User: How can a nanobody grip a surface that mixes greasy side chains with a loop's exposed polar backbone? That is the problem at this site on bacterial ribosome-binding factor A.

Target: MFRYKRSERVQELLLEELSKMVQHELKDPRIGFVTLTRIDLTDNLKHARVFVSIMGTDQVREESLKGLNSAKGFLRSQLGKRLYLKAIPELDFKLDASGDQVDRITQLLRQIHKDDDE

Starting nanobody: EVQLVESGGGLVQAGGSLRLFCAASGFTVSYAYFAWLRQAPGKRREWVAMILVNGAINYADSVKDRFTISRDNAKNTVSLQMNSLKPEDTAIYFCAARITSYDEDVRSTYHWGQGTQVTVSS

A model of the two together, with the target as the first chain:
């Protein structure tokens, strides 16, 4: 497979790396139980909407979004160190209101335990 | 090594009570968000109760006023007191934690126990 849209390849890479950073590196006490569900990246690769599922009440979700958005600079800096991209997109965290958010978070937690044990 | 171990599950009649415990090792419970989750057969997992780092407590509407989450820093445990139990409370109950202290030597901020069965008979 030699040709993809560049944005689609970058979306997959961003989703993987951002998910790892959220699960391993963000320590802001406002951030609760969060998982990334998808990323919509513009075709020019300058802007990414990062959709997240957040467990809890609406107030807990708002506080978690505040924590995630306060981490944008840190996350972009870390992405620049980890990925061989010419430019790292601006990040905008959005609540994913679709579906049961607990199932998404439990899927992430199972993957974390498997990787940590190995 | 971070571990969460649930205990206290069992069989109880409707209207009864149970107290679940989540014993944490490898980190201090005061540096983590804790949640109790449950999964009934054939159903998706749902959150039940959570206690934030600052001590704020939240409950799902379905258990509000019947369940009480608490944290015991001295024993390094989190517990869930479940009163007025109903058959629809039958599920495997899990405790989960998100560790927020960087000075804990952990590889991941998220941790999950294996669960304890609660069965409420009519």
């Amino acid at each position: 497979m030699f040709r993809y849209k560049r944005s689609e390849r970058v979306q997959e890479l961003l989703l993987e790396e951002l998910s790892k950073m959220v699960q391993h590196e963000l320590k802001d006490p406002r951030i609760g139980f969060v998982t990334l569900t998808r990323i919509d990246l513009t075709d020019n690769l300058k802007h990414a909407r990062v959709f997240v599922s957040i467990m809890g009440t609406d107030q807990v979700r708002e506080e978690s979004l505040k924590g995630l958005n306060s981490a944008k600079g840190f996350l972009r800096s870390q992405l620049g160190k980890r990925l061989y991209l010419k430019a790292i997109p601006e990040l905008d965290f959005k609540l994913d209101a679709s579906g049961d958010q607990v199932d998404r978070i439990t899927q992430l937690l199972r993957q974390i335990h498997k990787d940590d044990d190995e | 090594e971070v571990q969460l171990v649930e205990s206290g599950g069992g069989l109880v009649q409707a209207g009864g009570s149970l107290r679940l415990f989540c014993a944490a090792s490898g980190f201090t419970v005061s540096y983590a968000y804790f949640a109790w989750l449950r999964q009934a057969p054939g159903k998706r997992r749902e959150w039940v109760a959570m206690i934030l780092v600052n001590g704020a407590i939240n409950y799902a509407d379905s258990v509000k006023d019947r369940f009480t989450i608490s944290r015991d820093n001295a024993k390094n445990t989190v517990s869930l007191q479940m009163n007025s139990l109903k058959p629809e409370d039958t599920a495997i109950y899990f405790c989960a934690a998100r560790i927020t202290s960087y000075d804990e030597d952990v590889r991941s901020t998220y941790h999950w126990g294996q669960g304890t069965q609660v069965t409420v008979s009519s």

Advisor: It has to cover the nonpolar patches while supplying hydrogen bonds wherever it displaces water. Every structure and outcome here is computed, with no affinity measurements behind it. Numbering runs sequentially along each chain, not by an antibody scheme, and each candidate makes substitutions in the best nanobody design so far.

User: Does tryptophan in place of Arg107, with leucine in place of Tyr110, improve binding?

Advisor: No, predicted binding is worse. In CDR3, Leu110 still touches the target's Phe33 and Leu109 but lacks tyrosine's hydrogen bonds to the backbone of Gly32 and Val34. Position 107 also loses its backbone bond to target His24. Either substitution could be responsible.

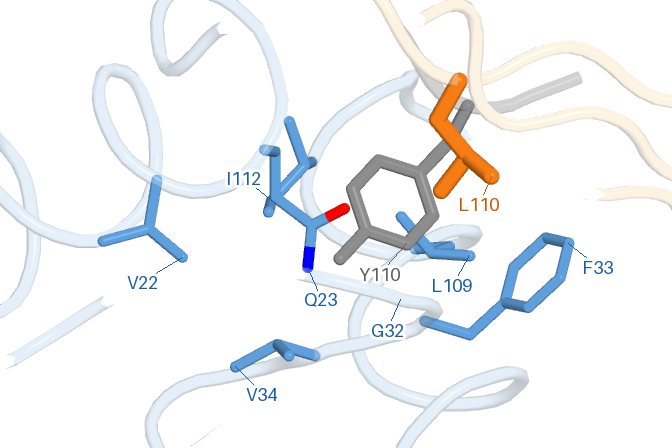
Leucine (orange) in place of Tyr110 (gray), with target residues including Gly32, Phe33 and Val34 in blue. Dashes in these pictures mark polar contacts in a single prediction; some don't hold up in repeat predictions, and the text doesn't count them.

User: What happens with asparagine in place of Tyr33?

Advisor: Predicted binding stays about level, and the starting design stands. This CDR1 residue trades contacts along the target's Pro29 to Gly32 for a hydrogen bond to the Ile31 backbone and contact with Phe33, apparently an even exchange.

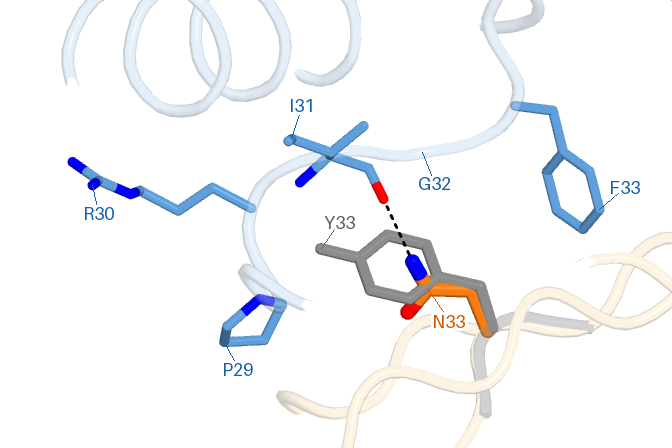
Asparagine in place of Tyr33, beside target residues Pro29 to Phe33.

User: Should I expect phenylalanine in place of Leu52 to leave binding intact, or change it?

Advisor: Expect a change for the worse. The ring brings this CDR2 position, previously without a lasting contact, against target Val60. Nanobody Thr109 loses its backbone bond to target Gln23, but that also happens in the neutral asparagine candidate, so the cause is unclear.

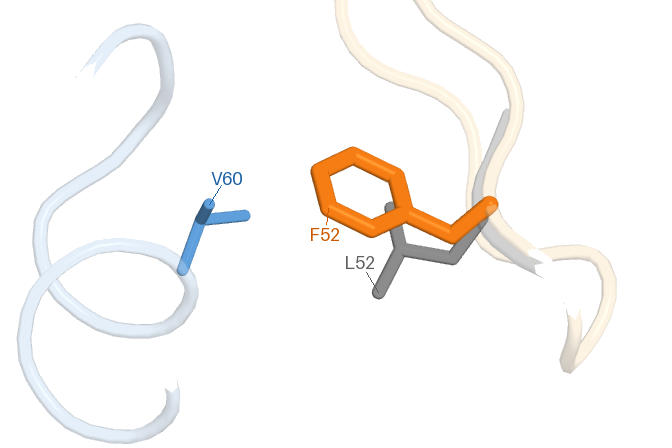
Phenylalanine in place of Leu52, with target Val60.

User: Does tyrosine in place of Arg98 improve binding?

Advisor: No, predicted binding is far worse. From CDR3, arginine donates hydrogen bonds to the target backbone at Val22, Leu26, Ile31 and Gly32. Tyrosine probably cannot reproduce that network, though this candidate cannot be placed reliably on the target.

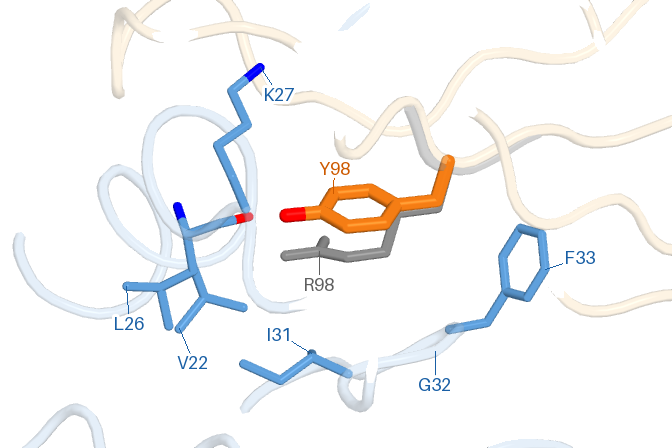
Tyrosine in place of Arg98, overlaid on the earlier pose near target Val22, Leu26 and Ile31.

User: What happens with proline in place of Tyr102 and alanine in place of Ser108?

Advisor: Predicted binding increases, making this the best design so far. Within CDR3, position 102 gives up contact with target Lys27, while Ala108 settles against target His24, which serine only grazes, and bonds to it backbone to backbone. The loop may sit better, but neither substitution can be credited alone.

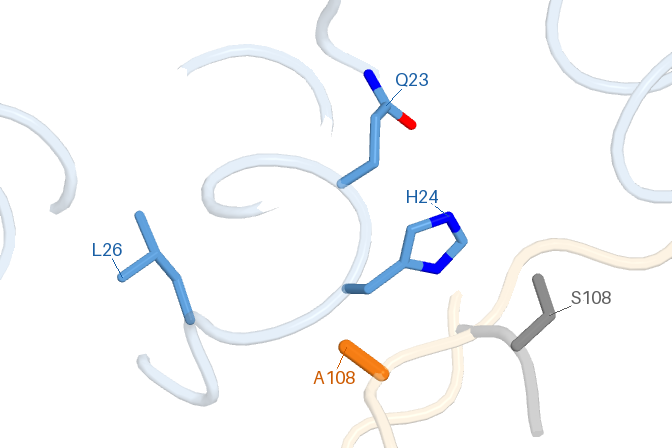
Alanine in place of Ser108 near target Gln23 and His24, with the old binder overlaid on the new pose.

User: On that background, does phenylalanine in place of Leu52 leave binding intact?

Advisor: No, the prediction worsens. A glancing touch on target Val60 becomes real packing, so the contacts don't explain the decline.

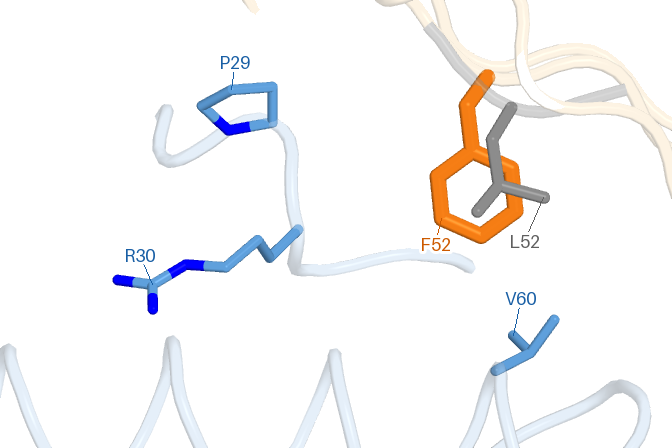
Phenylalanine in place of Leu52, with target Pro29, Arg30 and Val60.

User: Does glycine in place of Thr109 improve binding?

Advisor: No, it is predicted to be roughly neutral and isn't kept. This CDR3 threonine now has no stable target contact to lose, and glycine merely brushes the target's Gln23.

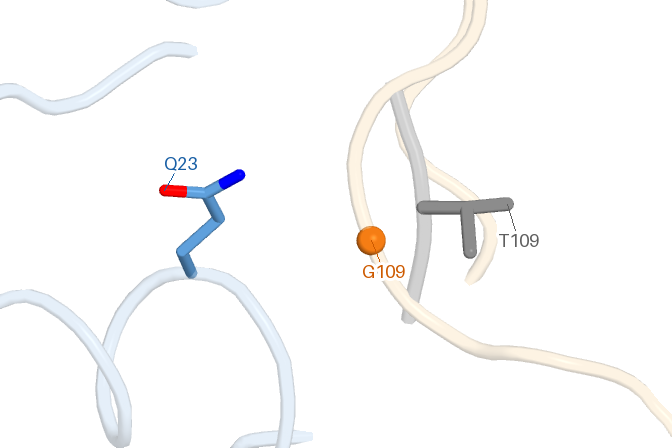
Glycine in place of Thr109, near target Gln23.

User: What about phenylalanine in place of Leu52 with valine in place of Thr100?

Advisor: Predicted binding decreases. Valine keeps threonine's CDR3 contact with target Lys27, and phenylalanine again meets target Val60. Given its effect alone, phenylalanine is the likelier cause.

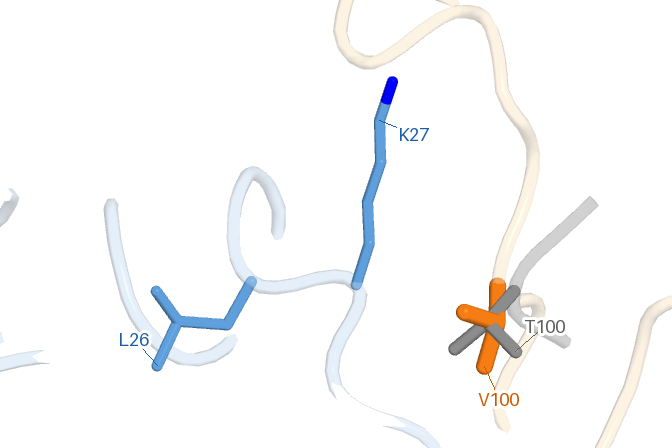
Valine in place of Thr100, beside target Leu26 and Lys27.

User: Should lysine in place of Arg98 preserve binding or change it?

Advisor: Change it, for the worse, in the prediction. Lysine keeps the hydrogen bonds to target Ile31 and Gly32 but loses those to Val22 and Leu26. Positive charge alone seems insufficient: arginine's broad guanidinium group can bridge more backbone carbonyls than lysine's amine.

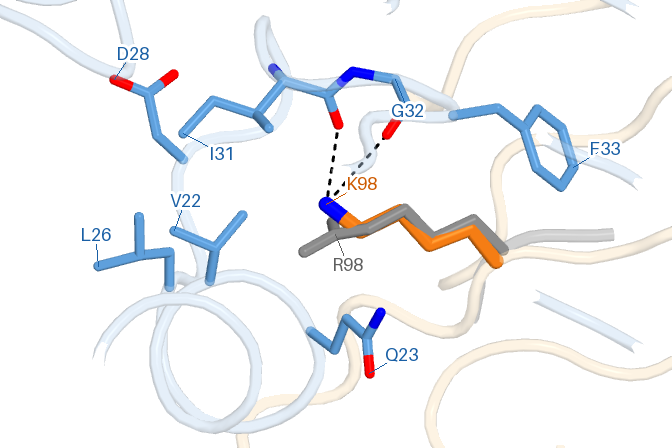
Lysine in place of Arg98, among target Val22, Leu26, Ile31 and Gly32.

User: Does phenylalanine in place of Leu52 help alongside glycine in place of Ser101?

Advisor: No, modelled binding is worse. Position 101 in CDR3 only skims target Lys27 either way. Phenylalanine presses on target Val60, while the nanobody's Val53 leaves target Pro29 and its Asn58 loses a hydrogen bond to target Thr57, suggesting a disturbed CDR2.

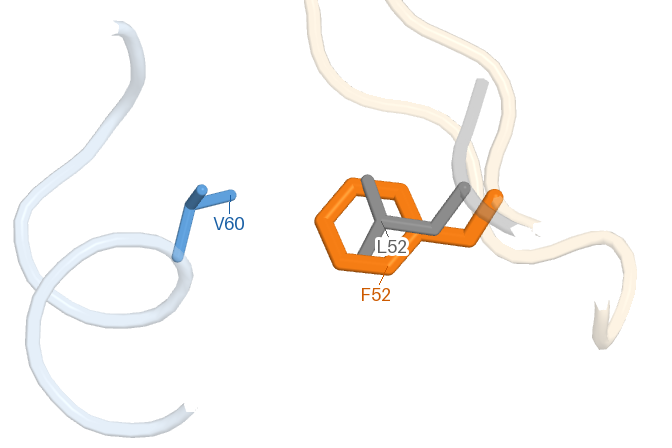
Phenylalanine in place of Leu52, next to target Val60.

User: What happens with histidine in place of Asn58?

Advisor: Predicted binding increases, and this becomes the best design so far. Histidine retains this CDR2 position's hydrogen bond to target Thr57 and its packing against Thr57 and Val60, and also reaches Gln59. Its polar ring plausibly adds surface without sacrificing the bond.

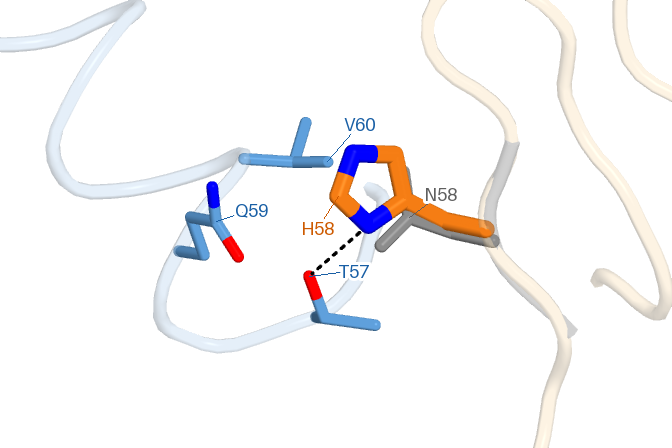
Histidine in place of Asn58, with target Thr57, Gln59 and Val60.

User: Should I expect isoleucine in place of Val53, plus tyrosine in place of Arg98, to change binding?

Advisor: Yes, expect it to be far worse. No dependable pose emerges, so the fate of Val53's contact with target Pro29 is unknown. Losing arginine's bonds to the target backbone probably suffices, since the tyrosine alone is similarly damaging.

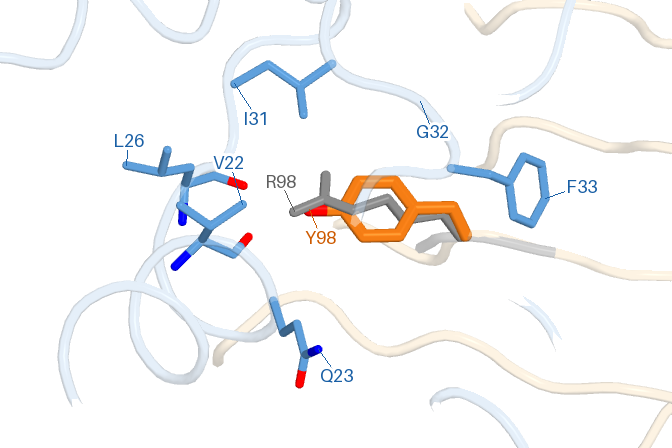
Tyrosine in place of Arg98, overlaid on the earlier pose beside target Val22, Leu26 and Ile31.

User: Does isoleucine in place of Ala96 improve binding?

Advisor: Yes, according to the prediction, and it carries forward. At the base of CDR3, alanine touches target Phe33, whereas isoleucine reaches Leu109 too, probably filling a hydrophobic gap. The gain comes despite framework Arg44 losing a salt bridge to target Asp103.

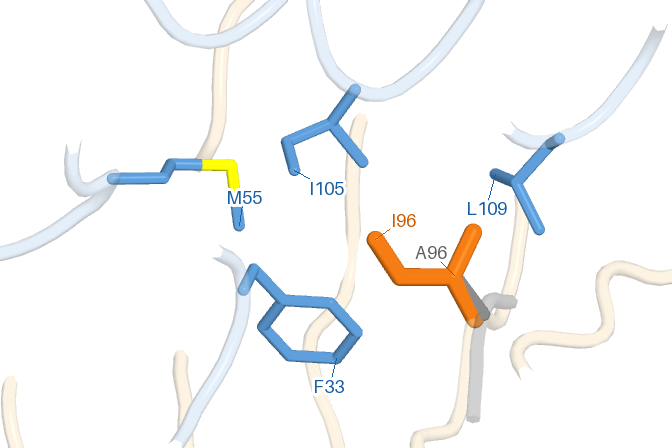
Isoleucine in place of Ala96, among target Phe33, Met55, Ile105 and Leu109.

User: What happens with glutamate in place of Tyr110?

Advisor: Predicted binding decreases. Glutamate gains a salt bridge to target Arg104 and a hydrogen bond to Gln23. Those apparently cannot repay losing tyrosine's bonds to the target's Gly32 and Val34 backbone and its packing against Leu109 and Ile112.

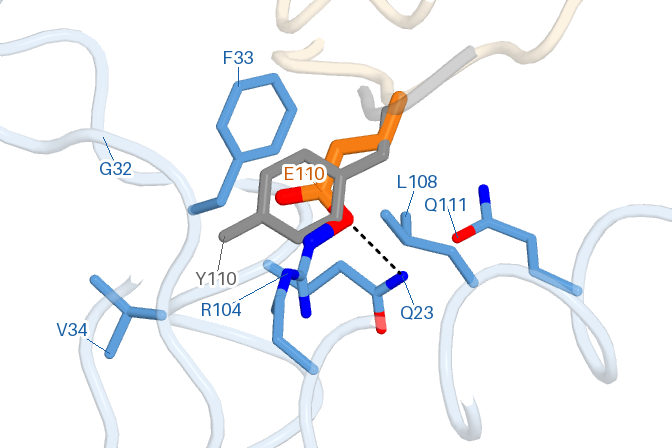
Glutamate in place of Tyr110, with target Gln23, Phe33, Arg104 and Leu108.

User: Would glycine in place of Arg98 leave binding intact?

Advisor: No, computed binding is far worse, with no trustworthy pose. Glycine removes the whole side chain, and with it both the hydrogen-bond donors and the surface lying against target Ile31, Gly32 and Phe33.

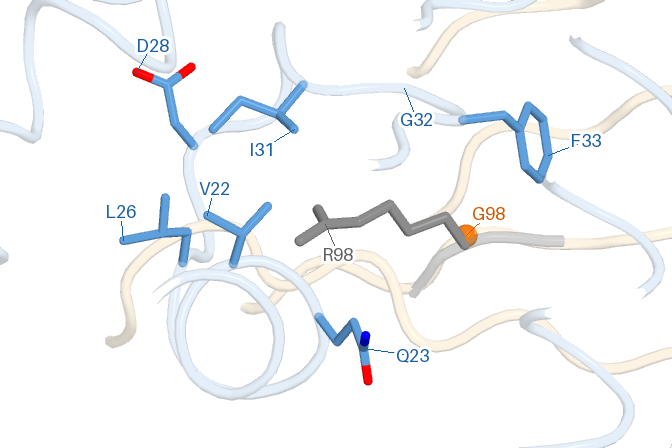
Glycine in place of Arg98, overlaid on the earlier pose near target Ile31, Gly32 and Phe33.

User: Do methionine in place of Ala35 and lysine in place of Leu52 improve binding?

Advisor: No, they make predicted binding much worse. Methionine in CDR1 keeps target Phe33 and adds Met55, while lysine, like leucine, hardly reaches target Val60. Framework Leu37 and Trp47 lose target Val102, and nanobody His58 loses its bond to target Thr57. Crowding is possible, but the substitutions' effects can't be separated.

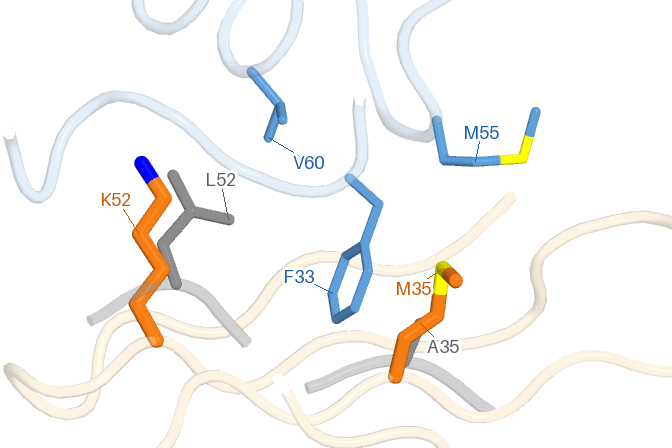
Methionine in place of Ala35 and lysine in place of Leu52, with target Phe33, Met55 and Val60.

User: What happens with tyrosine in place of Ile96 and aspartate in place of Tyr110?

Advisor: Predicted binding falls steeply, and the pose is too uncertain to read. Both replaced residues rest against target Phe33 and Leu109. Tyrosine may be too bulky at 96, and aspartate too short and charged at 110.

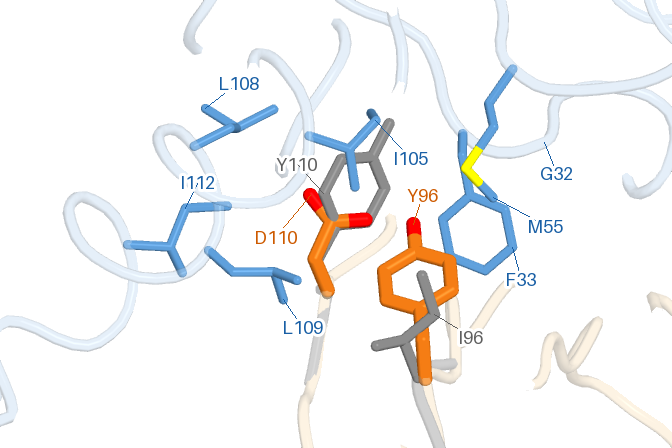
Tyrosine in place of Ile96 and aspartate in place of Tyr110, overlaid on the earlier pose near target Phe33 and Leu109.

User: Which design is best overall, and what does this target want?

Advisor: The design with His58, Ile96, Pro102 and Ala108 is predicted to bind far better than the start, with a confidently modelled interface.

Its sequence: EVQLVESGGGLVQAGGSLRLFCAASGFTVSYAYFAWLRQAPGKRREWVAMILVNGAIHYADSVKDRFTISRDNAKNTVSLQMNSLKPEDTAIYFCIARITSPDEDVRATYHWGQGTQVTVSS

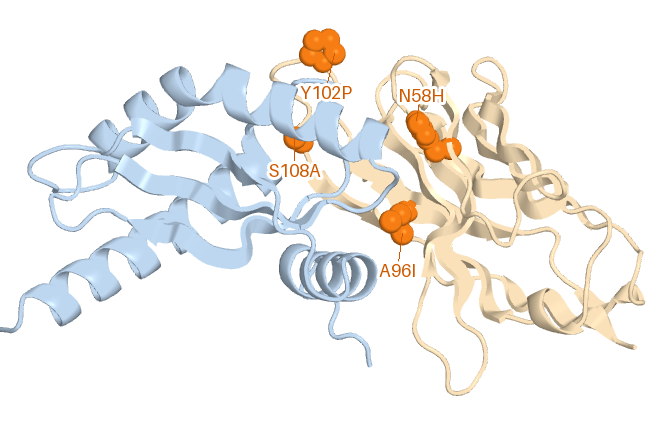
The final complex, with the target pale blue, the nanobody pale orange and the substituted side chains as orange spheres.

The predictions favor Arg98 and Tyr110, which donate hydrogen bonds to the target's backbone while packing around its Phe33. They also favor a branched hydrophobic side chain at 96, a polar ring at 58, and Pro102 paired with Ala108. Framework Leu37, Trp47 and Trp112 cover the target's Met55, Val102 and Leu109 between them, though their importance is untested.

Nanobody positions 33 and 109 tolerate the smaller residues tried. The predictions argue against replacing Arg98, even with lysine, against acidic residues at 110, against phenylalanine at 52, and against combining methionine at 35 with lysine at 52. Added contact is favored where it leaves the bonds from Arg98 and Tyr110 largely intact, and even then it is no guarantee.